# Nanobody mutations against S100 calcium binding protein V2

The target is S100 calcium binding protein V2 from teleost fish.

Target sequence: MAQFSELEKAINTLVSQFHSASADNGPTLKTEEFKGLLSSELPNLVTGIGSEQGLSEILRKMGVADGEGISFKHFWNLIQSLATTQHSILGGQKGSKCSCILL

Starting nanobody, numbered sequentially along the chain: QVQLQESGGGLVQAGGSLRLSCAASGSIFSHSNVGWYRQAPGKEREFVATIGSYGSTDYADSVKGRFTISRDNAKNTVYLQMNSLKPEDTAVYYCAVRVYYVFYDPGYYYYWGQGTQVTVSS

Here is the predicted structure of the unmutated complex.
């Protein structure tokens, strides 16, 4: 880890934290595992997931079909959307705290 | 390096209970899946239970309803509560930390404790 850049470590963190949430070594997360990951690691950027409706809306926007496990690709779509939103906020929005899911 | 220390093993009569602990050194514990595995003499090591970093659990069929895995990330410790013990639960119990690592040869890596003996007498 010490010989890797901060950006390389960040990529490792994203992948490793996703996999650490899985109890069964499967390639996808159960909804409950994913909710735990978001609430613990992204509480300031992702809100509204405490309700079943809020979580279902986020999953739908990520492209997760009903009954489908959450893949890393789904998770990356969320990360990409959050990053894009933060970049846009830095470029012009004022007085607004955005915790939006923008898939 | 990750170091794991199991404790809480011992001799117990059938129907009794034991609580195993696995204490881990270092910060890697809070971002890892942790599990319990057991090995009886002359047998291969077998899966018992795992817990993900955010609390999701998985159990072997042979222990469901009798064993409960839990974690305390503030103490870097995982517990296995073993109730309604049977002679066939007799084994050395190992804890293991599972980490996904993306550098060099990406994949899952396991770090094993030295084990604690559980003996269930009839």
């Amino acid at each position: 880890m010490a010989q890797f850049s901060e950006l390389e470590k960040a990529i490792n963190t994203l992948v490793s934290q996703f996999h650490s949430a899985s109890a069964d070594n499967g390639p996808t997360l159960k909804t409950e595992e994913f909710k735990g990951l978001l609430s613990s690691e992204l509480p300031n950027l992702v809100t509204g997931i405490g309700s079943e409706q809020g979580l279902s809306e986020i999953l739908r926007k990520m492209g997760v079909a009903d009954g489908e496990g959450i893949s890393f690709k789904h998770f990356w779509n969320l990360i990409q959307s959050l990053a894009t939103t933060q970049h846009s906020i830095l470029g012009g929005q004022k007085g607004s705290k955005c915790s939006c899911i923008l898939l | 390096q990750v170091q794991l220390q199991e404790s809480g093993g011992g001799l117990v009569q059938a129907g009794g209970s034991l609580r195993l602990s696995c204490a881990a050194s270092g910060s890697i514990f809070s971002h890892s899946n942790v599990g319990w595995y057991r090995q009886a003499p002359g047998k291969e090591r077998e899966f018992v239970a795992t817990i993900g970093s955010y609390g999701s659990t998985d159990y072997a069929d042979s222990v469901k309803g009798r064993f409960t895995i839990s974690r305390d990330n503030a103490k870097n410790t995982v517990y296995l509560q073993m109730n309604s013990l049977k002679p066939e639960d007799t084994a050395v119990y190992y804890c293991a930390v599972r980490v996904y690592y993306v550098f060099y040869d990406p994949g899952y890596y396991y770090y094993w404790g030295q084990g604690t003996q559980v003996t269930v007498s009839s």

All structures and outcomes here are predictions from a structural model, unverified by experiment.

## G52R

The nanobody's Gly52, in CDR2, grazes target residues Ser20 to Ala23. How should G52R rank against the parent sequence, initially the starting nanobody?

Far below it in predicted binding. No reliable pose emerges, probably because arginine cannot fit where glycine lies so close to the target.

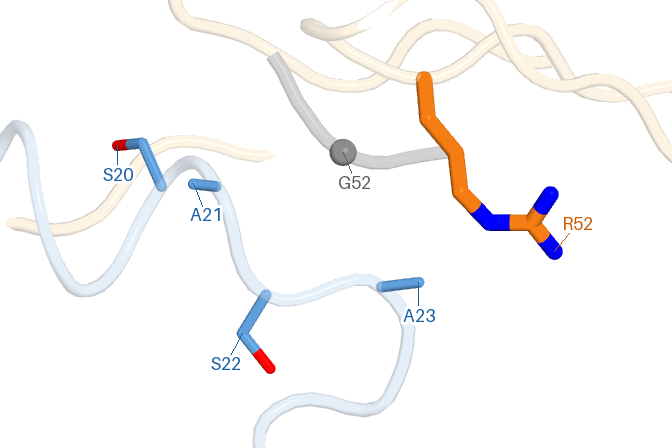
G52R beside target Ser20 to Ala23, with the old residue gray, the new one orange and the target blue. These views use one predicted model apiece and draw its polar contacts as dashes; only those that persist from model to model count as bonds in the text.

## T50E/Y54W

In CDR2, Thr50 hydrogen-bonds to the backbone of target Ala23. Tyr54 rests against target Ala21, Gly36, Leu37, Ser40 and Glu41, hydrogen-bonding to the last. Does T50E/Y54W favour or disfavour binding?

It strongly disfavours predicted binding, leaving the pose uncertain. Tryptophan lacks tyrosine's hydroxyl and glutamate brings charge near target Asp24, so either could be responsible.

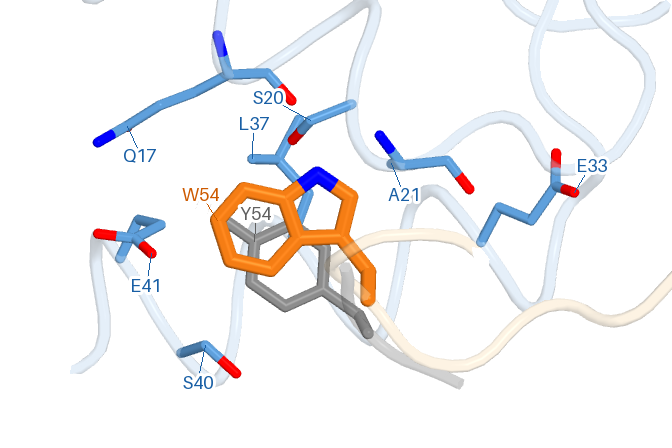
Y54W, laid onto the parent's pose, near target Ala21, Leu37, Ser40 and Glu41.

## H31T

His31, in CDR1, touches and hydrogen-bonds to target Gln17. Might H31T bind more poorly?

No; predicted binding is similar. Thr31 keeps the contact without the hydrogen bond, which therefore seems dispensable. The parent sequence stays.

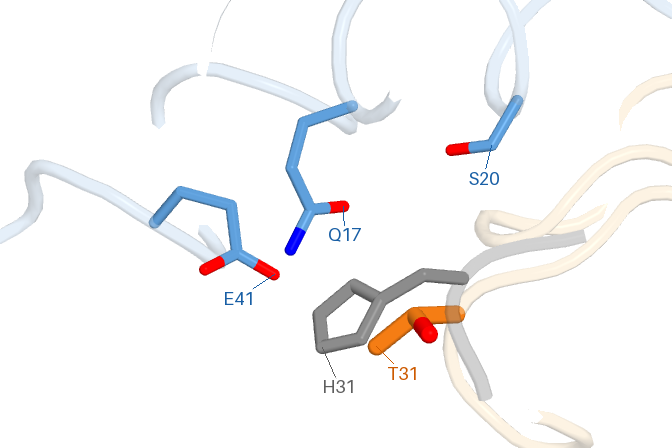
H31T near target Gln17, Ser20 and Glu41.

## Y108S

Tyr108, in CDR3, lies against target His19 and hydrogen-bonds to it. Is the Y108S mutant a stronger binder or a weaker one?

Neither, in the model. Ser108 makes no lasting contact, and the nanobody's Arg98 loses its backbone bonds to the target. A new bond from Asn33 to target Asn25 may compensate.

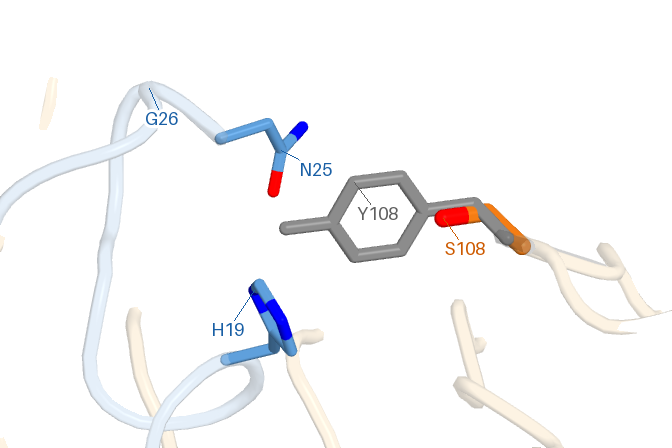
Y108S near target His19 and Asn25.

## R98K/Y108S

Arg98, in CDR3, hydrogen-bonds to target Asn25 and the backbone of His19 and Ser22, while Tyr108 contacts target His19. Is binding lost with R98K/Y108S?

No, it is predicted to be preserved. Lys98 merely leans on target Asn25 and Ser108 disengages, suggesting that neither original side chain is essential. Neither mutation is kept.

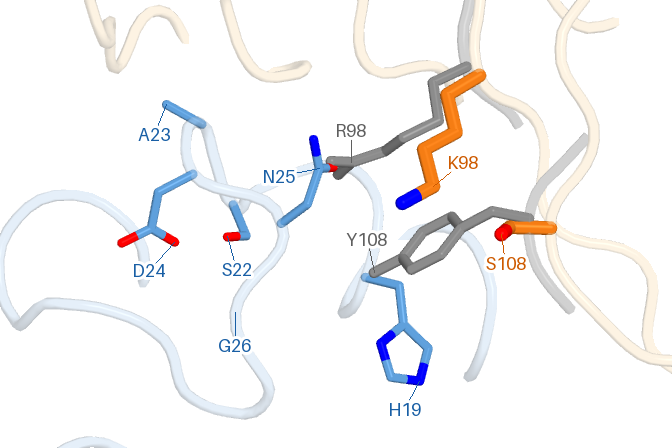
R98K/Y108S near target His19, Ser22 and Asn25.

## H31S/N33F/D58W/F103V

His31 contacts target Gln17, and Asn33 bonds to the backbone of target Ser22 and Ala23. Asp58 touches target Ala23, while Phe103 covers target Met1, Phe4, Glu8 and Asn12. Are these four mutations good or bad for binding?

Very bad, by prediction, with no dependable pose. Phe33 cannot make asparagine's side-chain hydrogen bonds, but the other mutations may also contribute.

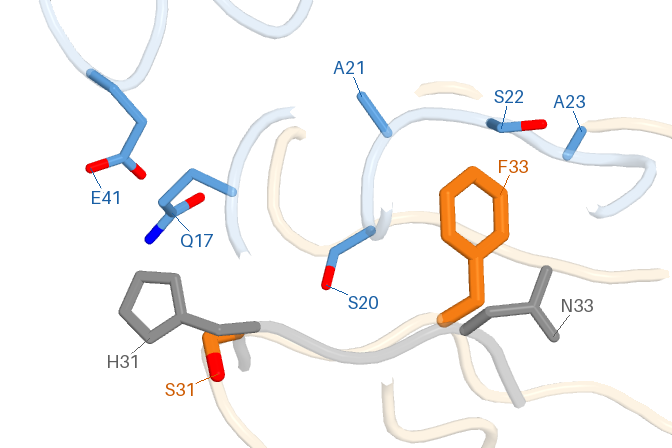
N33F and H31S near target Gln17, Ser22 and Ala23.

## Y100S/Y108S

Tyr100, in CDR3, sits against target Val15 and His19, and Tyr108 also meets that histidine. Where should Y100S/Y108S rank?

Below the parent sequence in predicted binding. Both serines only brush the target. Since Y108S alone is neutral, the likely cost is lost packing at position 100, or removing both rings together.

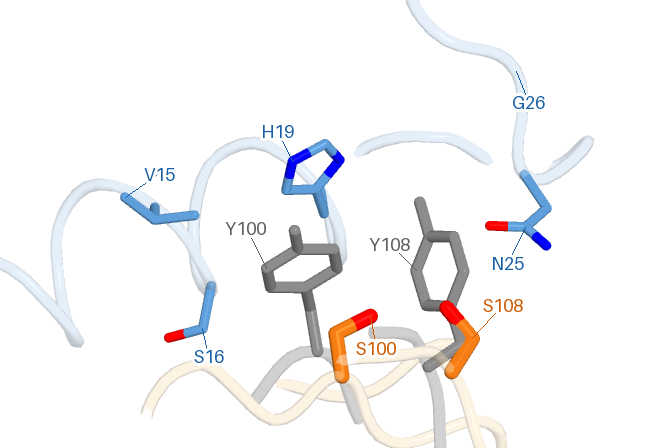
Y100S/Y108S near target Val15, Ser16 and His19.

## H31Y/D58A/R98L/Y108A

His31, Asp58 and Tyr108 touch target Gln17, Ala23 and His19 respectively, and Arg98 bonds to target His19, Ser22 and Asn25. Does this mutant favour or disfavour binding?

It heavily disfavours modelled binding and has no convincing pose. Losing several polar groups at once may be too much, though no single cause is isolated.

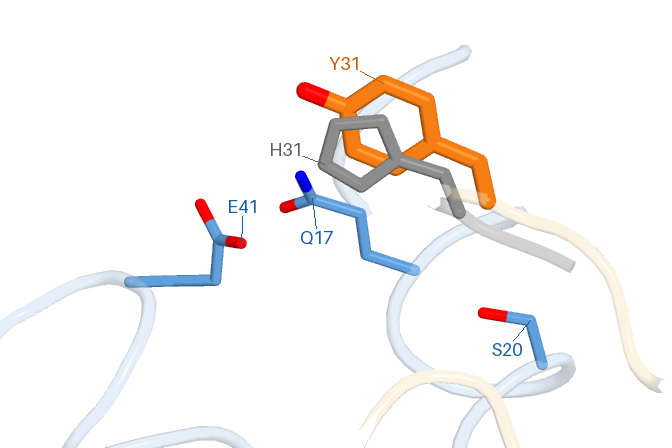
H31Y near target Gln17, Ser20 and Glu41.

## D58L/Y108S

Asp58, in CDR2, touches target Ala23, and Tyr108 bonds to target His19. Might D58L/Y108S bind more poorly?

No; similar binding is expected. Leu58 reaches target Ala23 and Asp24, while Ser108 loses contact. The extra packing brings no net gain, and the parent sequence stands.

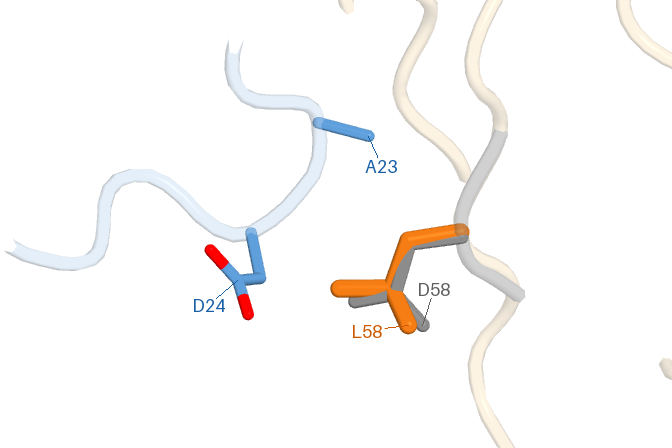
D58L beside target Ala23 and Asp24.

## Y100T/F103L

Tyr100 meets target Val15 and His19, and Phe103 covers target Met1, Phe4, Glu8 and Asn12. Is Y100T/F103L stronger or weaker?

Neither; predicted binding is equivalent. Thr100 shifts to target Ser16, and Leu103 keeps the old contacts except target Met1. Neither position seems to require a ring.

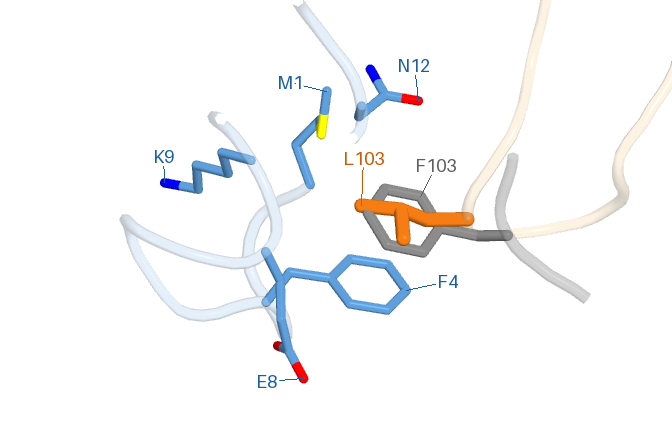
F103L near target Met1, Phe4, Glu8 and Asn12.

## T50R

Thr50 hydrogen-bonds to the backbone of target Ala23. Is binding lost with T50R?

No, a gain is predicted. Arg50 keeps that bond and also lies against target Ala23 and Asn25. Its reach probably covers this loop better, and its positive charge may suit nearby target Asp24, although no salt bridge appears. T50R becomes the parent sequence.

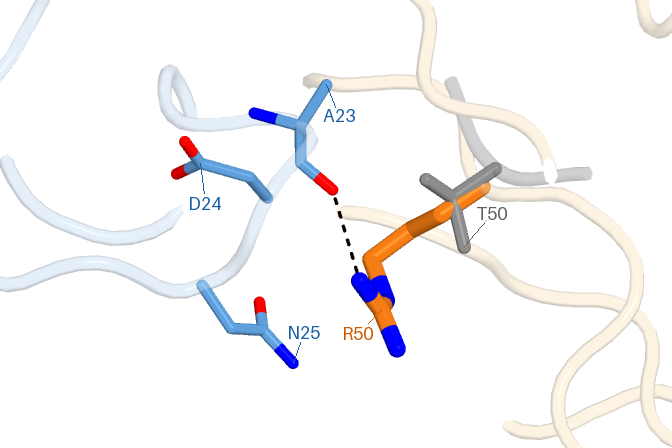
T50R beside target Ala23, Asp24 and Asn25.

## D58L

In the new parent sequence, Asp58 touches target Ala23 and Asp24. Is D58L good or bad for binding?

Neither, according to the model. Leu58 touches the same residues, so the charge here seems unimportant. Asp58 stays.

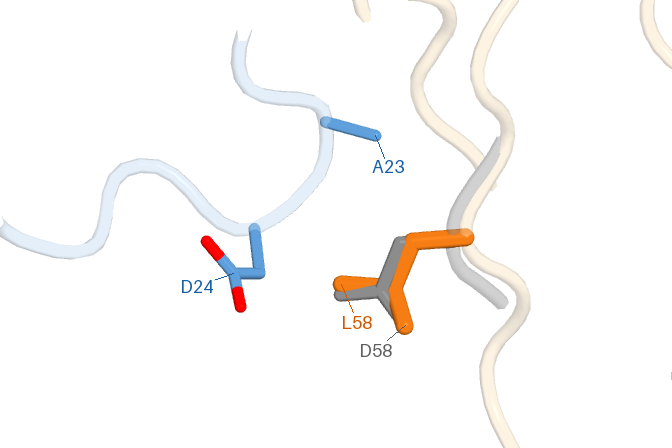
D58L beside target Ala23 and Asp24.

## R50Y/D58E

Arg50 engages target Ala23 and Asn25, and Asp58 meets target Ala23 and Asp24. How should R50Y/D58E rank?

Far below the parent sequence in predicted binding, without a trustworthy pose. A rigid ring may fit the loop poorly, or glutamate may push negative charge toward target Asp24.

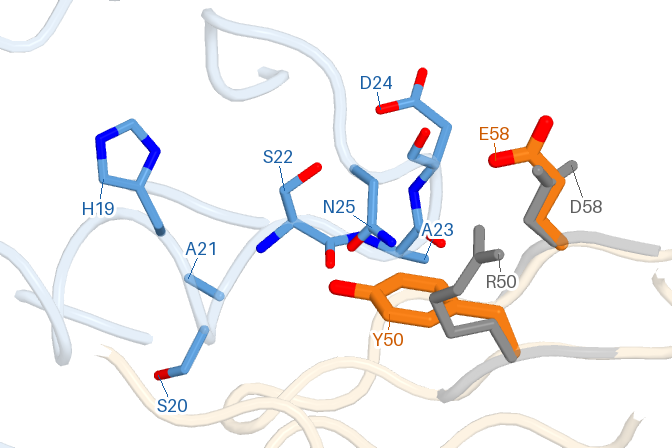
R50Y/D58E, laid onto the parent's pose, near target Ala23, Asp24 and Asn25.

## V34L/D58L

Val34, in CDR1, has no persistent target contact, while Asp58 touches target Ala23 and Asp24. Does V34L/D58L favour or disfavour binding?

It is predicted to do neither. Leu34 also stays off the target and Leu58 repeats aspartate's contacts, which probably explains the tie. Neither is adopted.

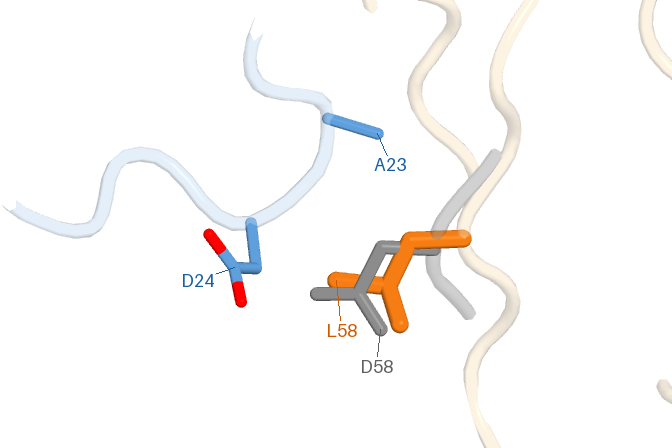
D58L next to target Ala23 and Asp24.

## H31K/G52V/T57I/Y100E

His31's backbone bonds to target Ser20, Gly52 and Thr57 skim the target around Ala23, and Tyr100 rests on target Val15 and Ser16. Might this mutant bind more poorly?

Yes, much poorer binding is expected, with no settled pose. Crowding at position 52 would echo G52R, but the other mutations cannot be cleared.

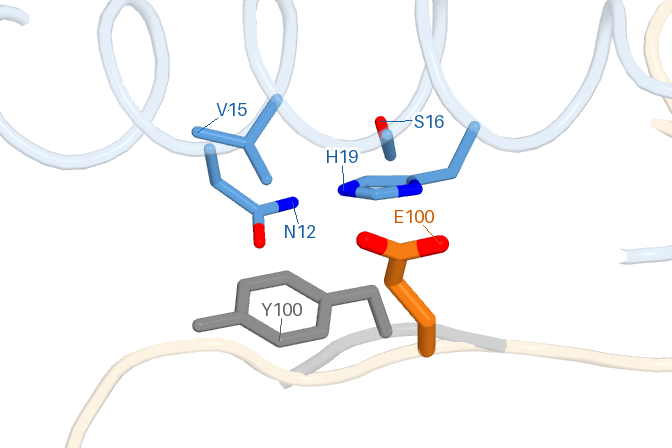
Y100E near target Val15, Ser16 and His19.

## D58L/V99N/Y100F/Y108S

Asp58 touches target Ala23 and Asp24, and Val99 has no lasting contact. Tyr100 meets target Val15 and Ser16, and Tyr108 bonds to target His19. Is this mutant stronger or weaker?

Stronger, by prediction. Phe100 lies across target Ser16, His19 and Ser20, and the nanobody's His31 gains contacts with target Thr13 and Ser16. Leu58 keeps the old contacts, while Asn99 and Ser108 make no stable ones. Removing the hydroxyl at position 100 may let the ring settle against the helix, but no mutant isolates this. All four mutations enter the parent sequence.

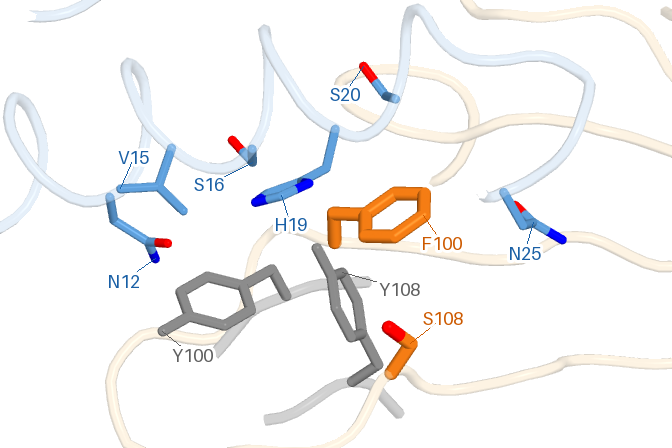
Y100F and Y108S near target Ser16, His19 and Ser20.

## Y110S

Tyr110, in CDR3, hydrogen-bonds to target Asn25. Is binding lost with Y110S?

No, modelled binding holds. Ser110 loses the contact, but Arg50 regains its packing against target Asn25, perhaps compensating. Tyr110 stays.

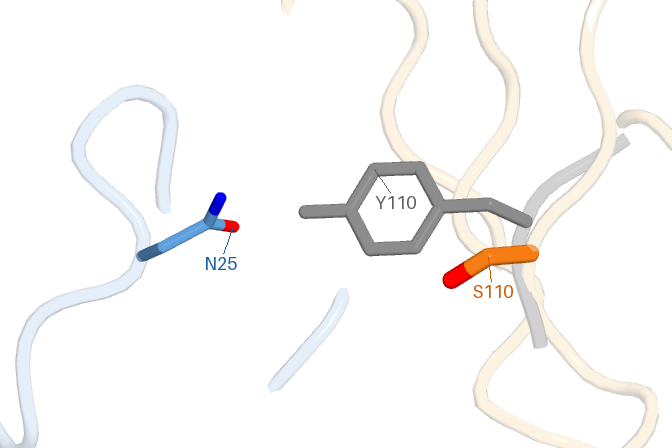
Y110S near target Asn25.

## R98K/F103R

Arg98 touches and bonds to target Asn25, while Phe103 rests on target Phe4 and Asn12. Is R98K/F103R good or bad for binding?

Good, the model predicts. Yet Lys98 only grazes target Asn25, and Arg103 only grazes target Phe4. Val102 gains a backbone hydrogen bond to target Asn12, but the contacts do not fully explain the improvement. Both mutations join the parent sequence.

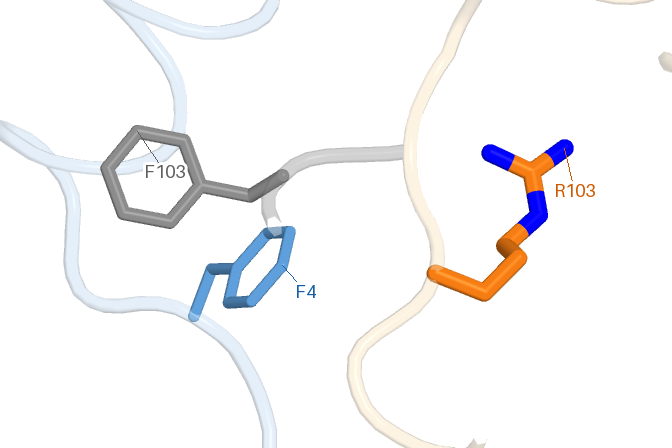
F103R near target Phe4, with the old binder laid onto the new pose.

## S56D/V102A/R103W/Y110E

Ser56, in CDR2, hydrogen-bonds to target Glu33, and Val102's backbone bonds to target Asn12. Arg103 skims target Phe4, and Tyr110 now has no lasting contact. Where should this mutant rank?

Far below the parent sequence in predicted binding, with no credible pose. Asp56 would face a like charge on target Glu33, a plausible but unisolated cause.

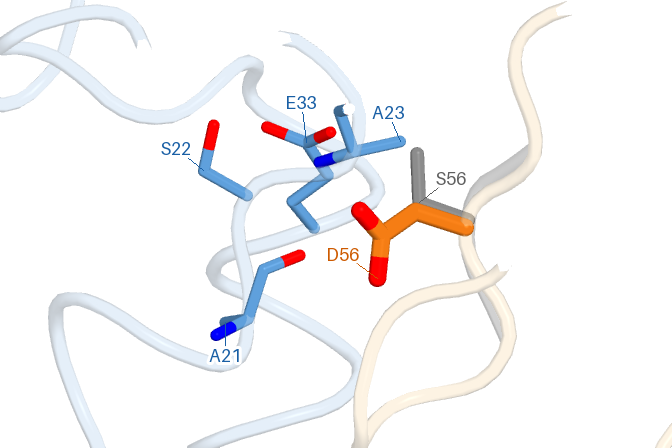
S56D, laid onto the parent's pose, near target Glu33.

## What this target wants from a binder

The best design carries T50R/D58L/R98K/V99N/Y100F/F103R/Y108S. Its predicted binding is far better than the start's, and its modelled interface is moderately confident.

Final sequence: QVQLQESGGGLVQAGGSLRLSCAASGSIFSHSNVGWYRQAPGKEREFVARIGSYGSTLYADSVKGRFTISRDNAKNTVYLQMNSLKPEDTAVYYCAVKNFYVRYDPGSYYYWGQGTQVTVSS

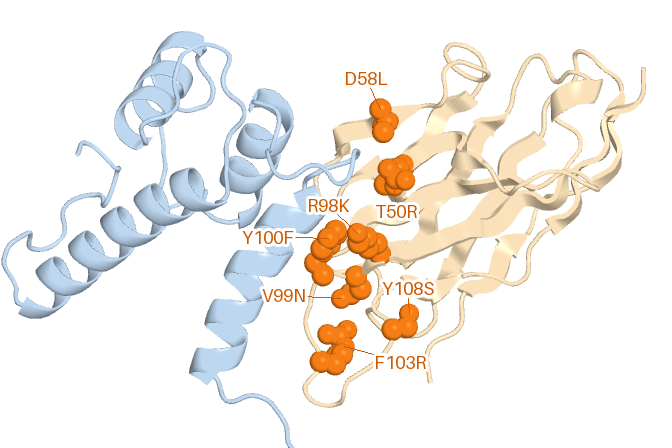
The final complex, with the target pale blue, the nanobody pale orange and side chains that differ from the start as orange spheres.

The predictions favour a CDR2 that fits closely against the target. Arg50, the only mutation to help on its own, bonds to the backbone of target Ala23, and Gly52 seems to need to stay tiny. Ser53 bonds to target Ser20, Tyr54 packs around target Leu37 and bonds to Glu41, and Ser56 bonds to target Glu33. These last three are supported mainly by their contacts.

In CDR1, the model favours polar Asn33 against target Ser22 and Asn25, with His31 along the helix at target Thr13, Ser16 and Gln17. CDR3 covers the same helix through Phe100, Tyr101 and the backbone of Val102, while Tyr104 meets target Phe4. Position 100 appears to suit an uncharged side chain larger than serine. Positions 58, 98, 103, 108 and 110 each accept some substitution.

The clearest thing to avoid is bulk at position 52. Less certainly, because they come from combined mutations, the predictions also discourage rings at positions 33 and 50, tryptophan at 54, and new acidic side chains facing target Asp24 or Glu33.